# A minibinder against the archaeal KEOPS Pcc1-like subunit

The binder covered a mostly helical face of its target, the Pcc1-like subunit of the archaeal KEOPS complex. A tryptophan and several leucines made much of this surface hydrophobic, while polar residues and a loop lined its edge. All structures and outcomes here came from model predictions, and none was measured experimentally.

Target sequence: MKLREQVEVKLPTQKAAKAIFSAINPEKRSLITERSRITQITLQKTKVMIEIEAEDLTALRASTDSKLRWLHTLSSCLSTLKELRSKE

Starting binder: SRLISEEEKEAEQQGALRVVRRFLRIQFAANPGAFSPGQQRRIMRRPEAEMRRIVREMLAQINADLAAQ

A model of the two together, with the target as the first chain:
């Protein structure tokens, strides 16, 4: 039996969402741990969604928190890079 | 085991670093000349250090919560 959860983040623009999707999409079907894996990564307009499958609740919680932090960290990095480019 | 193992922590660190590095390389390629090689190196180090700390703290907190219950 597998447990399943989805995490998502909404970005301010479609460009931001696409950039973050492009960075994480190659991780589709990758193992997160021995007990969990990313099963789907989806881009819908300004949303990026990651579906996770895990063998137990410990692995599920860790993986969903981890992927949510991935999304938030990349969003923060994108904002920082946009600020640096605007000074050019 | 109910706790996150060292092997699972290491795998998560590798994945997070891979994703952040890929994101940054995509951005540098999409904006040639926007950042000097020195700036690129400094930017690459910052996300790596931040990502390692965030992932480590998250896994430690989850393990602490599970050990308490």
């Amino acid at each position: 039996m597998k447990l399943r959860e989805q995490v998502e983040v909404k970005l301010p623009t479609q460009k931001a969402a696409k950039a973050i999707f492009s960075a994480i999409n190659p991780e589709k079907r990758s193992l997160i741990t021995e007990r969990s894996r990313i099963t789907q990564i989806t881009l819908q307009k300004t949303k990026v969604m990651i579906e996770i499958e895990a063998e137990d609740l410990t692995a599920l919680r860790a993986s969903t928190d981890s992927k949510l932090r991935w999304l938030h960290t990349l969003s923060s990095c994108l904002s920082t890079l946009k600020e640096l480019r605007s000074k050019e | 085991s109910r706790l996150i193992s060292e092997e699972e922590k290491e795998a998560e660190q590798q994945g997070a670093l891979r994703v952040v590095r890929r994101f940054l390389r995509i951005q540098f390629a999409a904006n040639p000349g926007a950042f000097s090689p020195g700036q690129q190196r400094r930017i690459m180090r910052r996300p790596e250090a931040e990502m390692r700390r965030i992932v480590r703290e998250m896994l430690a907190q989850i393990n602490a919560d599970l050990a308490a219950q």

The binder lay on this face with two helices, the loop between them and an N-terminal loop. Each mutant was compared with the parent sequence, meaning the best design up to that point.

## Helix 1 and the ends of the chain

L3S was predicted to leave binding about as strong as before. Leu3, in the binder's N-terminal loop, had no lasting contact with the target, and serine only grazed target Arg35. The parent sequence was kept.

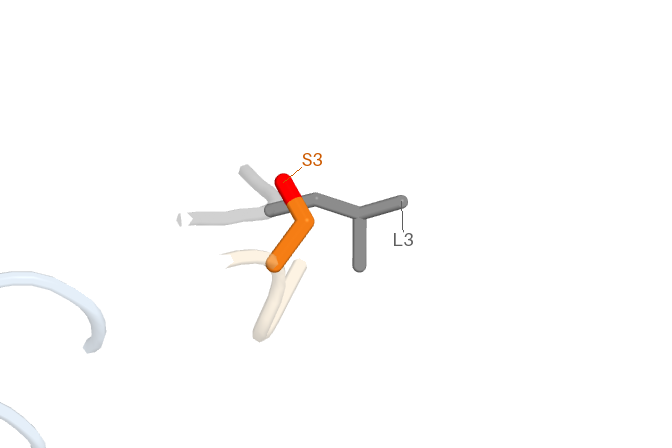
L3S, with the old side chain gray and the new one orange; target residues, blue in close-ups, were too distant to draw here. Dashes in these pictures mark polar contacts in a single prediction; some don't hold up in repeat predictions, and the text doesn't count them.

With R22L and F23Y together, the binder was expected to bind far less avidly, and the pair was dropped. In helix 1, Arg22 had made a salt bridge to target Glu27 and a hydrogen bond to the backbone of target Ala23. Binder Phe23 had nestled among target Ala19, Ala23, Leu74, Cys77 and Leu78. The mutant could not be placed reliably on the target. Losing the charge or burying a hydroxyl could each have been responsible.

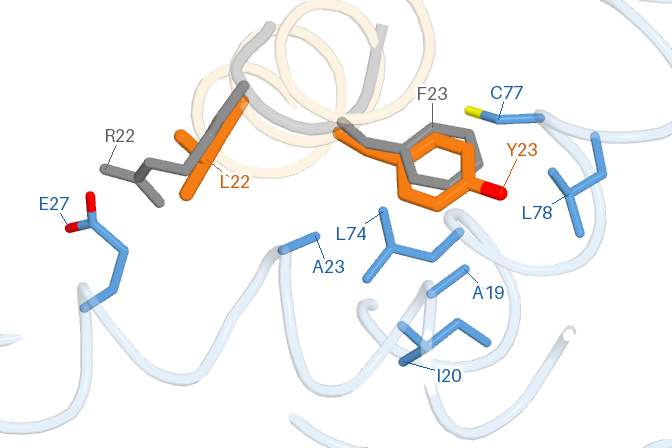
R22L and F23Y, with target Ala19, Ile20, Ala23, Glu27, Leu74, Cys77 and Leu78.

E8N with L66I probably made little difference to modelled binding, and neither was retained. Position 8, in helix 1, let go of target Thr33. Position 66, in helix 2, left target Thr58 and just brushed target Arg61. Binder Glu12 also lost its hydrogen bond to target Trp70, but new contacts, including binder Leu3 against target Thr58, may have compensated.

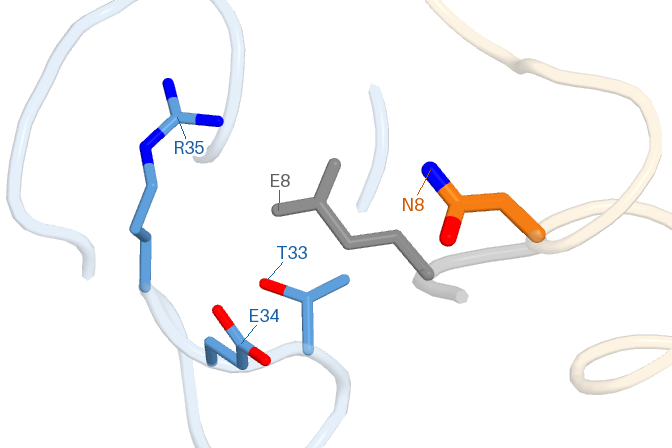
E8N, with target Thr33, Glu34 and Arg35.

When the binder carried R22Q, it was predicted to bind less strongly, so arginine stayed. Glutamine scarcely reached target Ala23, giving up the backbone hydrogen bond there, the packing against target Pro26 and the salt bridge to target Glu27. This suggested that arginine's length and charge both mattered, consistent with the earlier leucine mutant.

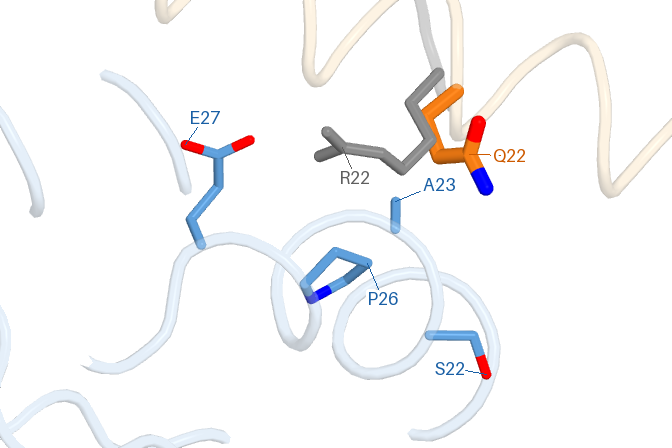
R22Q, with target Ser22, Ala23, Pro26 and Glu27.

## Along helix 2

With L66Q, the binder was expected to bind much as before, and the parent sequence stood. Glutamine lost the leucine's contact with target Thr58, so this packing near the binder's C-terminus appeared dispensable.

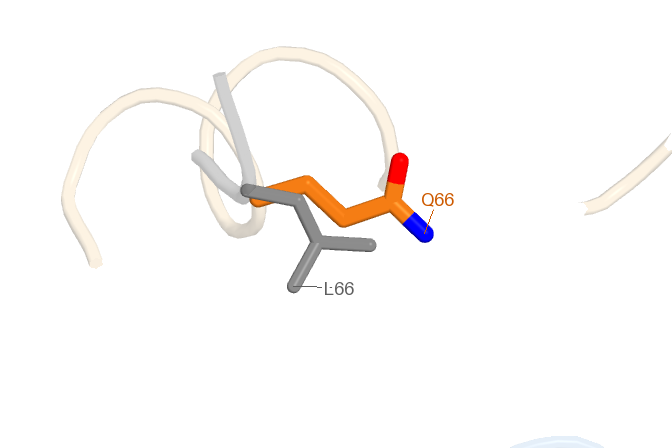
L66Q, with the old binder laid onto the new pose and no target residue near enough to draw.

E50Q improved predicted binding greatly, and this mutant became the parent sequence. Neither glutamate nor glutamine at this helix 2 position held a steady contact with the target. Elsewhere, binder Arg2 settled against target Arg35 despite their like charges, and binder Glu12 exchanged its hydrogen bond to target Trp70 for one to Ser63. These shifts did not readily explain so large a gain.

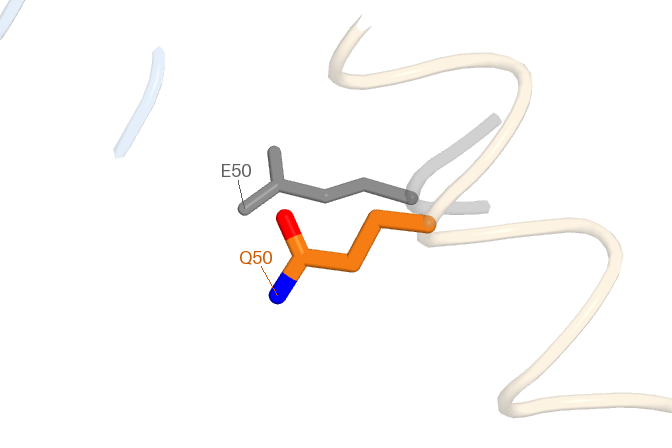
E50Q, with no target residue near enough to draw.

## The N-terminal loop and the middle of the interface

Given I4M, the binder was predicted to bind far less strongly, and the substitution was discarded. Loop residue Ile4 had rested on target Thr58 and Ala62, whereas methionine lay against target Thr33 in a shifted pose. Binder Arg2 and Leu3 both lost their hold on target Arg35. The longer, more flexible side chain may have failed to seat the loop.

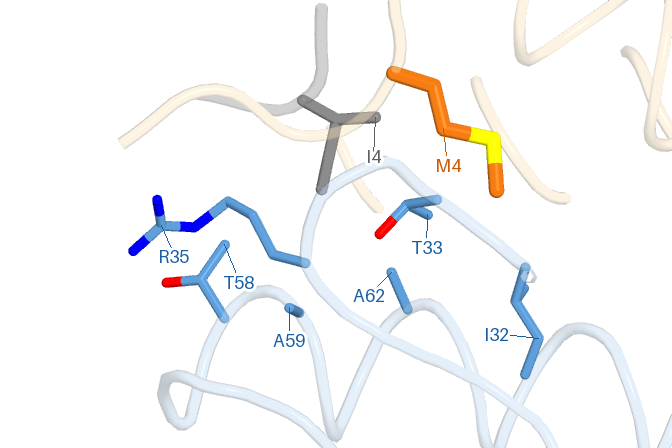
I4M, with target Ile32, Thr33, Arg35, Thr58, Ala59 and Ala62.

With V19G, the binder was expected to bind far less avidly, so valine was kept. From helix 1, Val19 had packed against target Glu27, Trp70 and Leu74, while glycine only skimmed that patch. Removing the side chain likely left a hydrophobic gap, and glycine may also have loosened the helix.

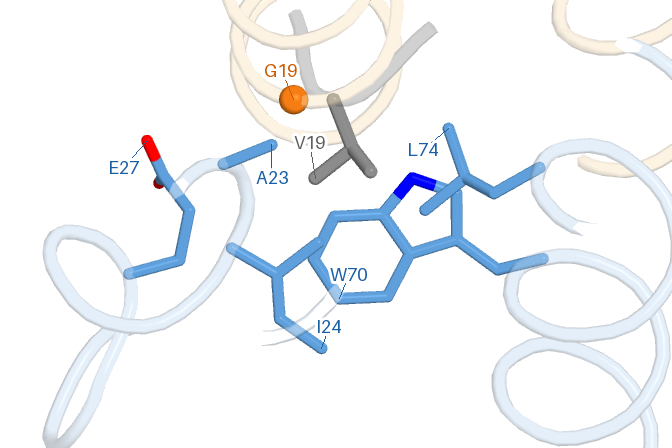
V19G, with target Ala23, Ile24, Glu27, Trp70 and Leu74.

V55I improved modelled binding and joined E50Q in the parent sequence. Valine in helix 2 had hardly reached target Ser66 and Arg69, but isoleucine packed against both. Its extra carbon plausibly filled a small space beside the serine and the arginine's aliphatic stem.

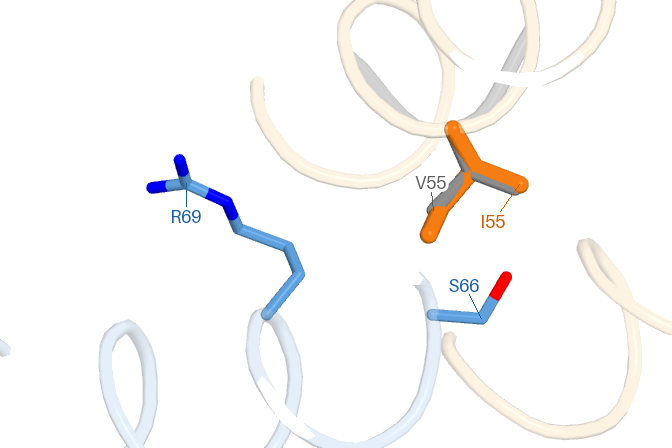
V55I, with target Ser66 and Arg69.

## The connecting loop and its flanking helices

When F35Y was introduced, the binder was predicted to bind about as strongly, and the parent sequence was unchanged. Phe35, in the connecting loop, had lain across target Leu81, Leu84 and Arg85. Tyrosine instead hydrogen-bonded to the backbone of target Leu81, perhaps an even trade.

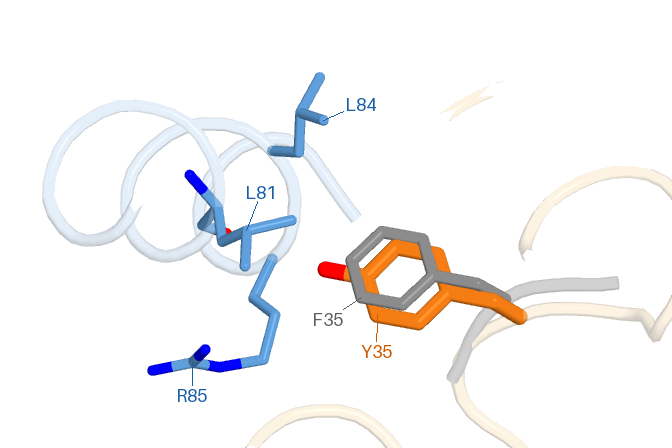
F35Y, with target Leu81, Leu84 and Arg85.

With M51L, the binder was expected to bind much as before, and methionine stayed. At this helix 2 site, leucine kept the packing against target Arg69 and Thr73 but not Trp70. A shorter hydrophobic side chain seemed sufficient.

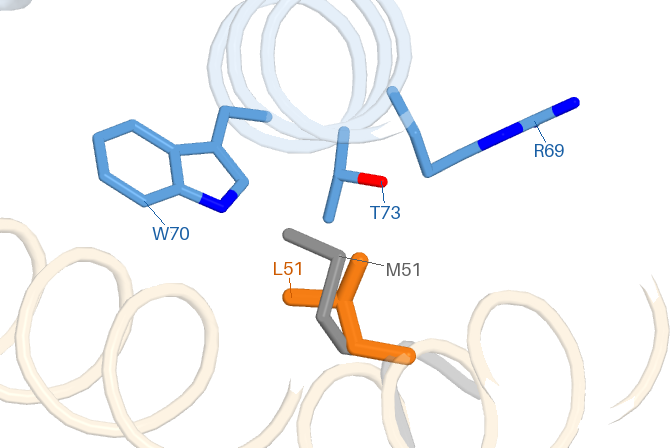
M51L, with target Arg69, Trp70 and Thr73.

I26A probably made no real difference to computed binding and was not carried forward. Alanine in helix 1 lost the isoleucine's contact with target Ser22, while binder Val19 picked up target Ala23. Packing against that small polar residue apparently contributed little.

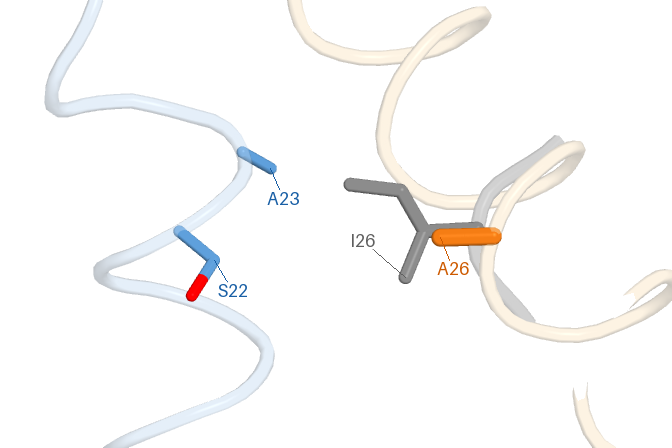
I26A, with target Ser22 and Ala23.

Once it carried A16Q, the binder was predicted to bind far less strongly, and alanine was retained. Glutamine in helix 1 preserved the contact with target Trp70 and added a hydrogen bond to target Thr73. However, the binder's N-terminal loop lost contacts with target Arg35 and Thr58. Fitting a larger residue against the tryptophan may have disturbed the binder's seating more than the new bond could repay.

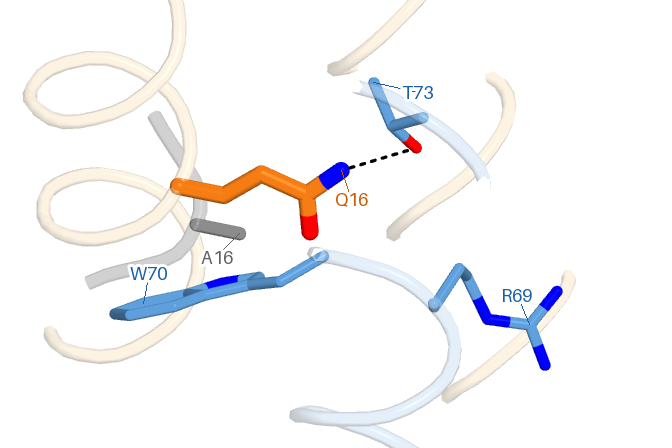
A16Q, with target Arg69, Trp70 and Thr73.

With I26F and I62V, the binder was expected to bind about as avidly, and neither was adopted. Phenylalanine touched target Ser22 as isoleucine had, again suggesting a tolerant position. In helix 2, the smaller Val62 kept target Arg61 but lost Ala62.

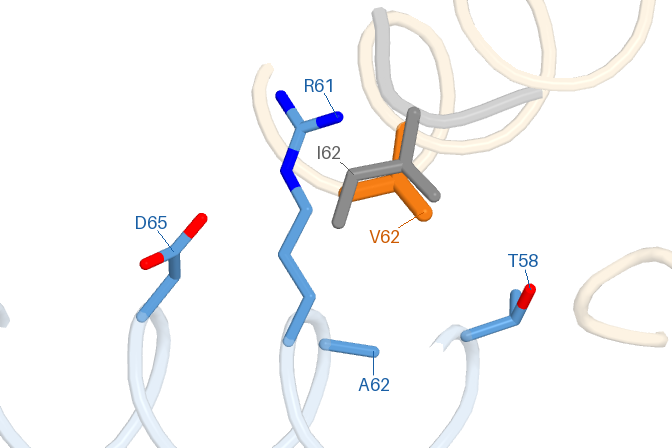
I62V, with target Thr58, Arg61, Ala62 and Asp65.

## The polar edge and the binder's loops

E12H with I54G improved predicted binding, and both entered the parent sequence. Glu12, in helix 1, had touched target Ile32, hydrogen-bonded to Ser63 and Ser66, and formed a salt bridge with Lys67. Histidine kept the bond to target Ser66 and packed against Ile32, Thr33, Ala62 and Ser63. In helix 2, Gly54 gave up most of isoleucine's contact with target Arg69, and binder Ala16 also came off target Trp70. The ring's broader packing may have outweighed the lost salt bridge, but neither substitution was tested alone.

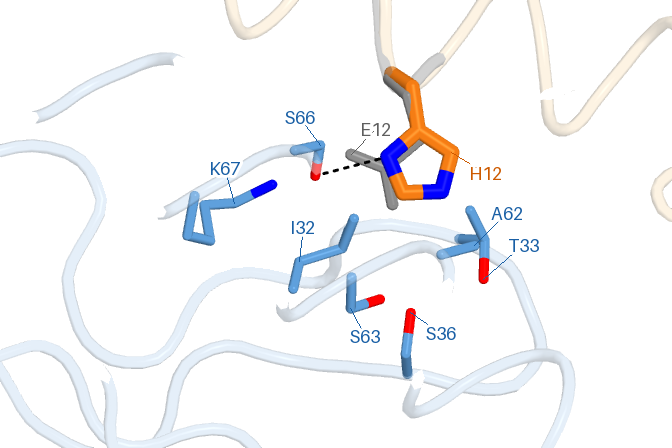
E12H, with target Ile32, Thr33, Ser36, Ala62, Ser63, Ser66 and Lys67.

When I4L was made, the binder was predicted to bind about as strongly, so isoleucine remained. Leucine held the loop's contact with target Thr58 and also reached Ala62. Set beside the methionine mutant, this suggested that a branched aliphatic side chain suited the site.

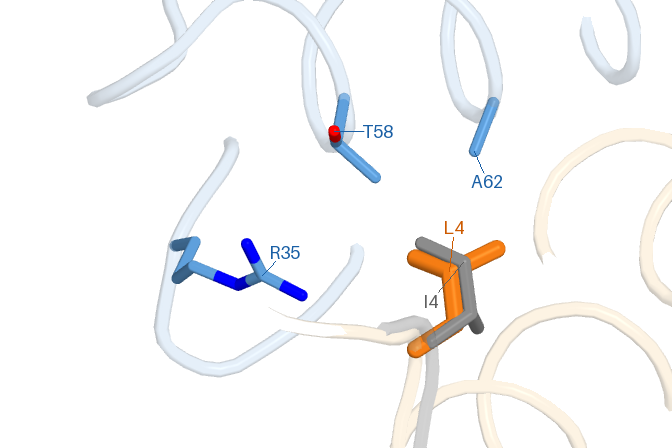
I4L, with target Arg35, Thr58 and Ala62.

With F35Y in this newer parent sequence, the binder was again expected to bind much as before, and phenylalanine was kept. Of the contacts with target Leu81, Leu84 and Arg85, tyrosine retained only packing against Leu81. Either aromatic ring seemed acceptable in the loop.

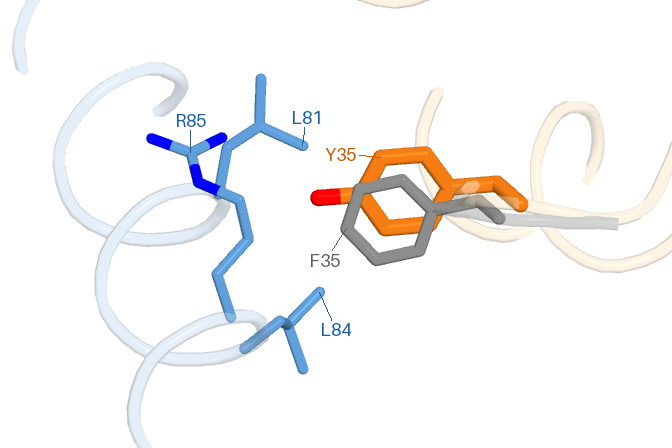
F35Y, with target Leu81, Leu84 and Arg85.

## The whole interface

The best design carried E12H, E50Q, I54G and V55I. It had a confidently modelled interface and was predicted to bind far better than the starting binder.

Final binder: SRLISEEEKEAHQQGALRVVRRFLRIQFAANPGAFSPGQQRRIMRRPEAQMRRGIREMLAQINADLAAQ

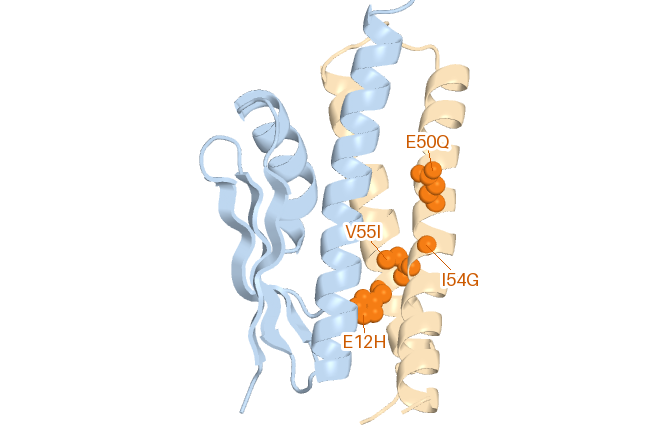
The final complex, with the target pale blue, the binder pale orange and the side chains that differ from the start as orange spheres.

The predictions favored a binder that covered the target's hydrophobic face, with Val19 against target Trp70 and Leu74, and Phe23 beside target Leu74, Cys77 and Leu78, although Phe23 was never changed alone. They also favored a long, positive side chain at binder position 22 to pair with target Glu27, isoleucine at 55 to reach target Ser66 and Arg69, and a branched aliphatic residue at 4 near target Thr58. Histidine at binder position 12 was favored together with glycine at 54, and neutral glutamine was preferred to glutamate at 50 for reasons the contacts left unclear.

Binder positions 3, 26, 35, 51 and 66 tolerated the substitutions tried. The predictions argued against removing the side chain at 19, replacing the arginine at 22, placing methionine at 4, or enlarging Ala16 to glutamine, even for an added hydrogen bond.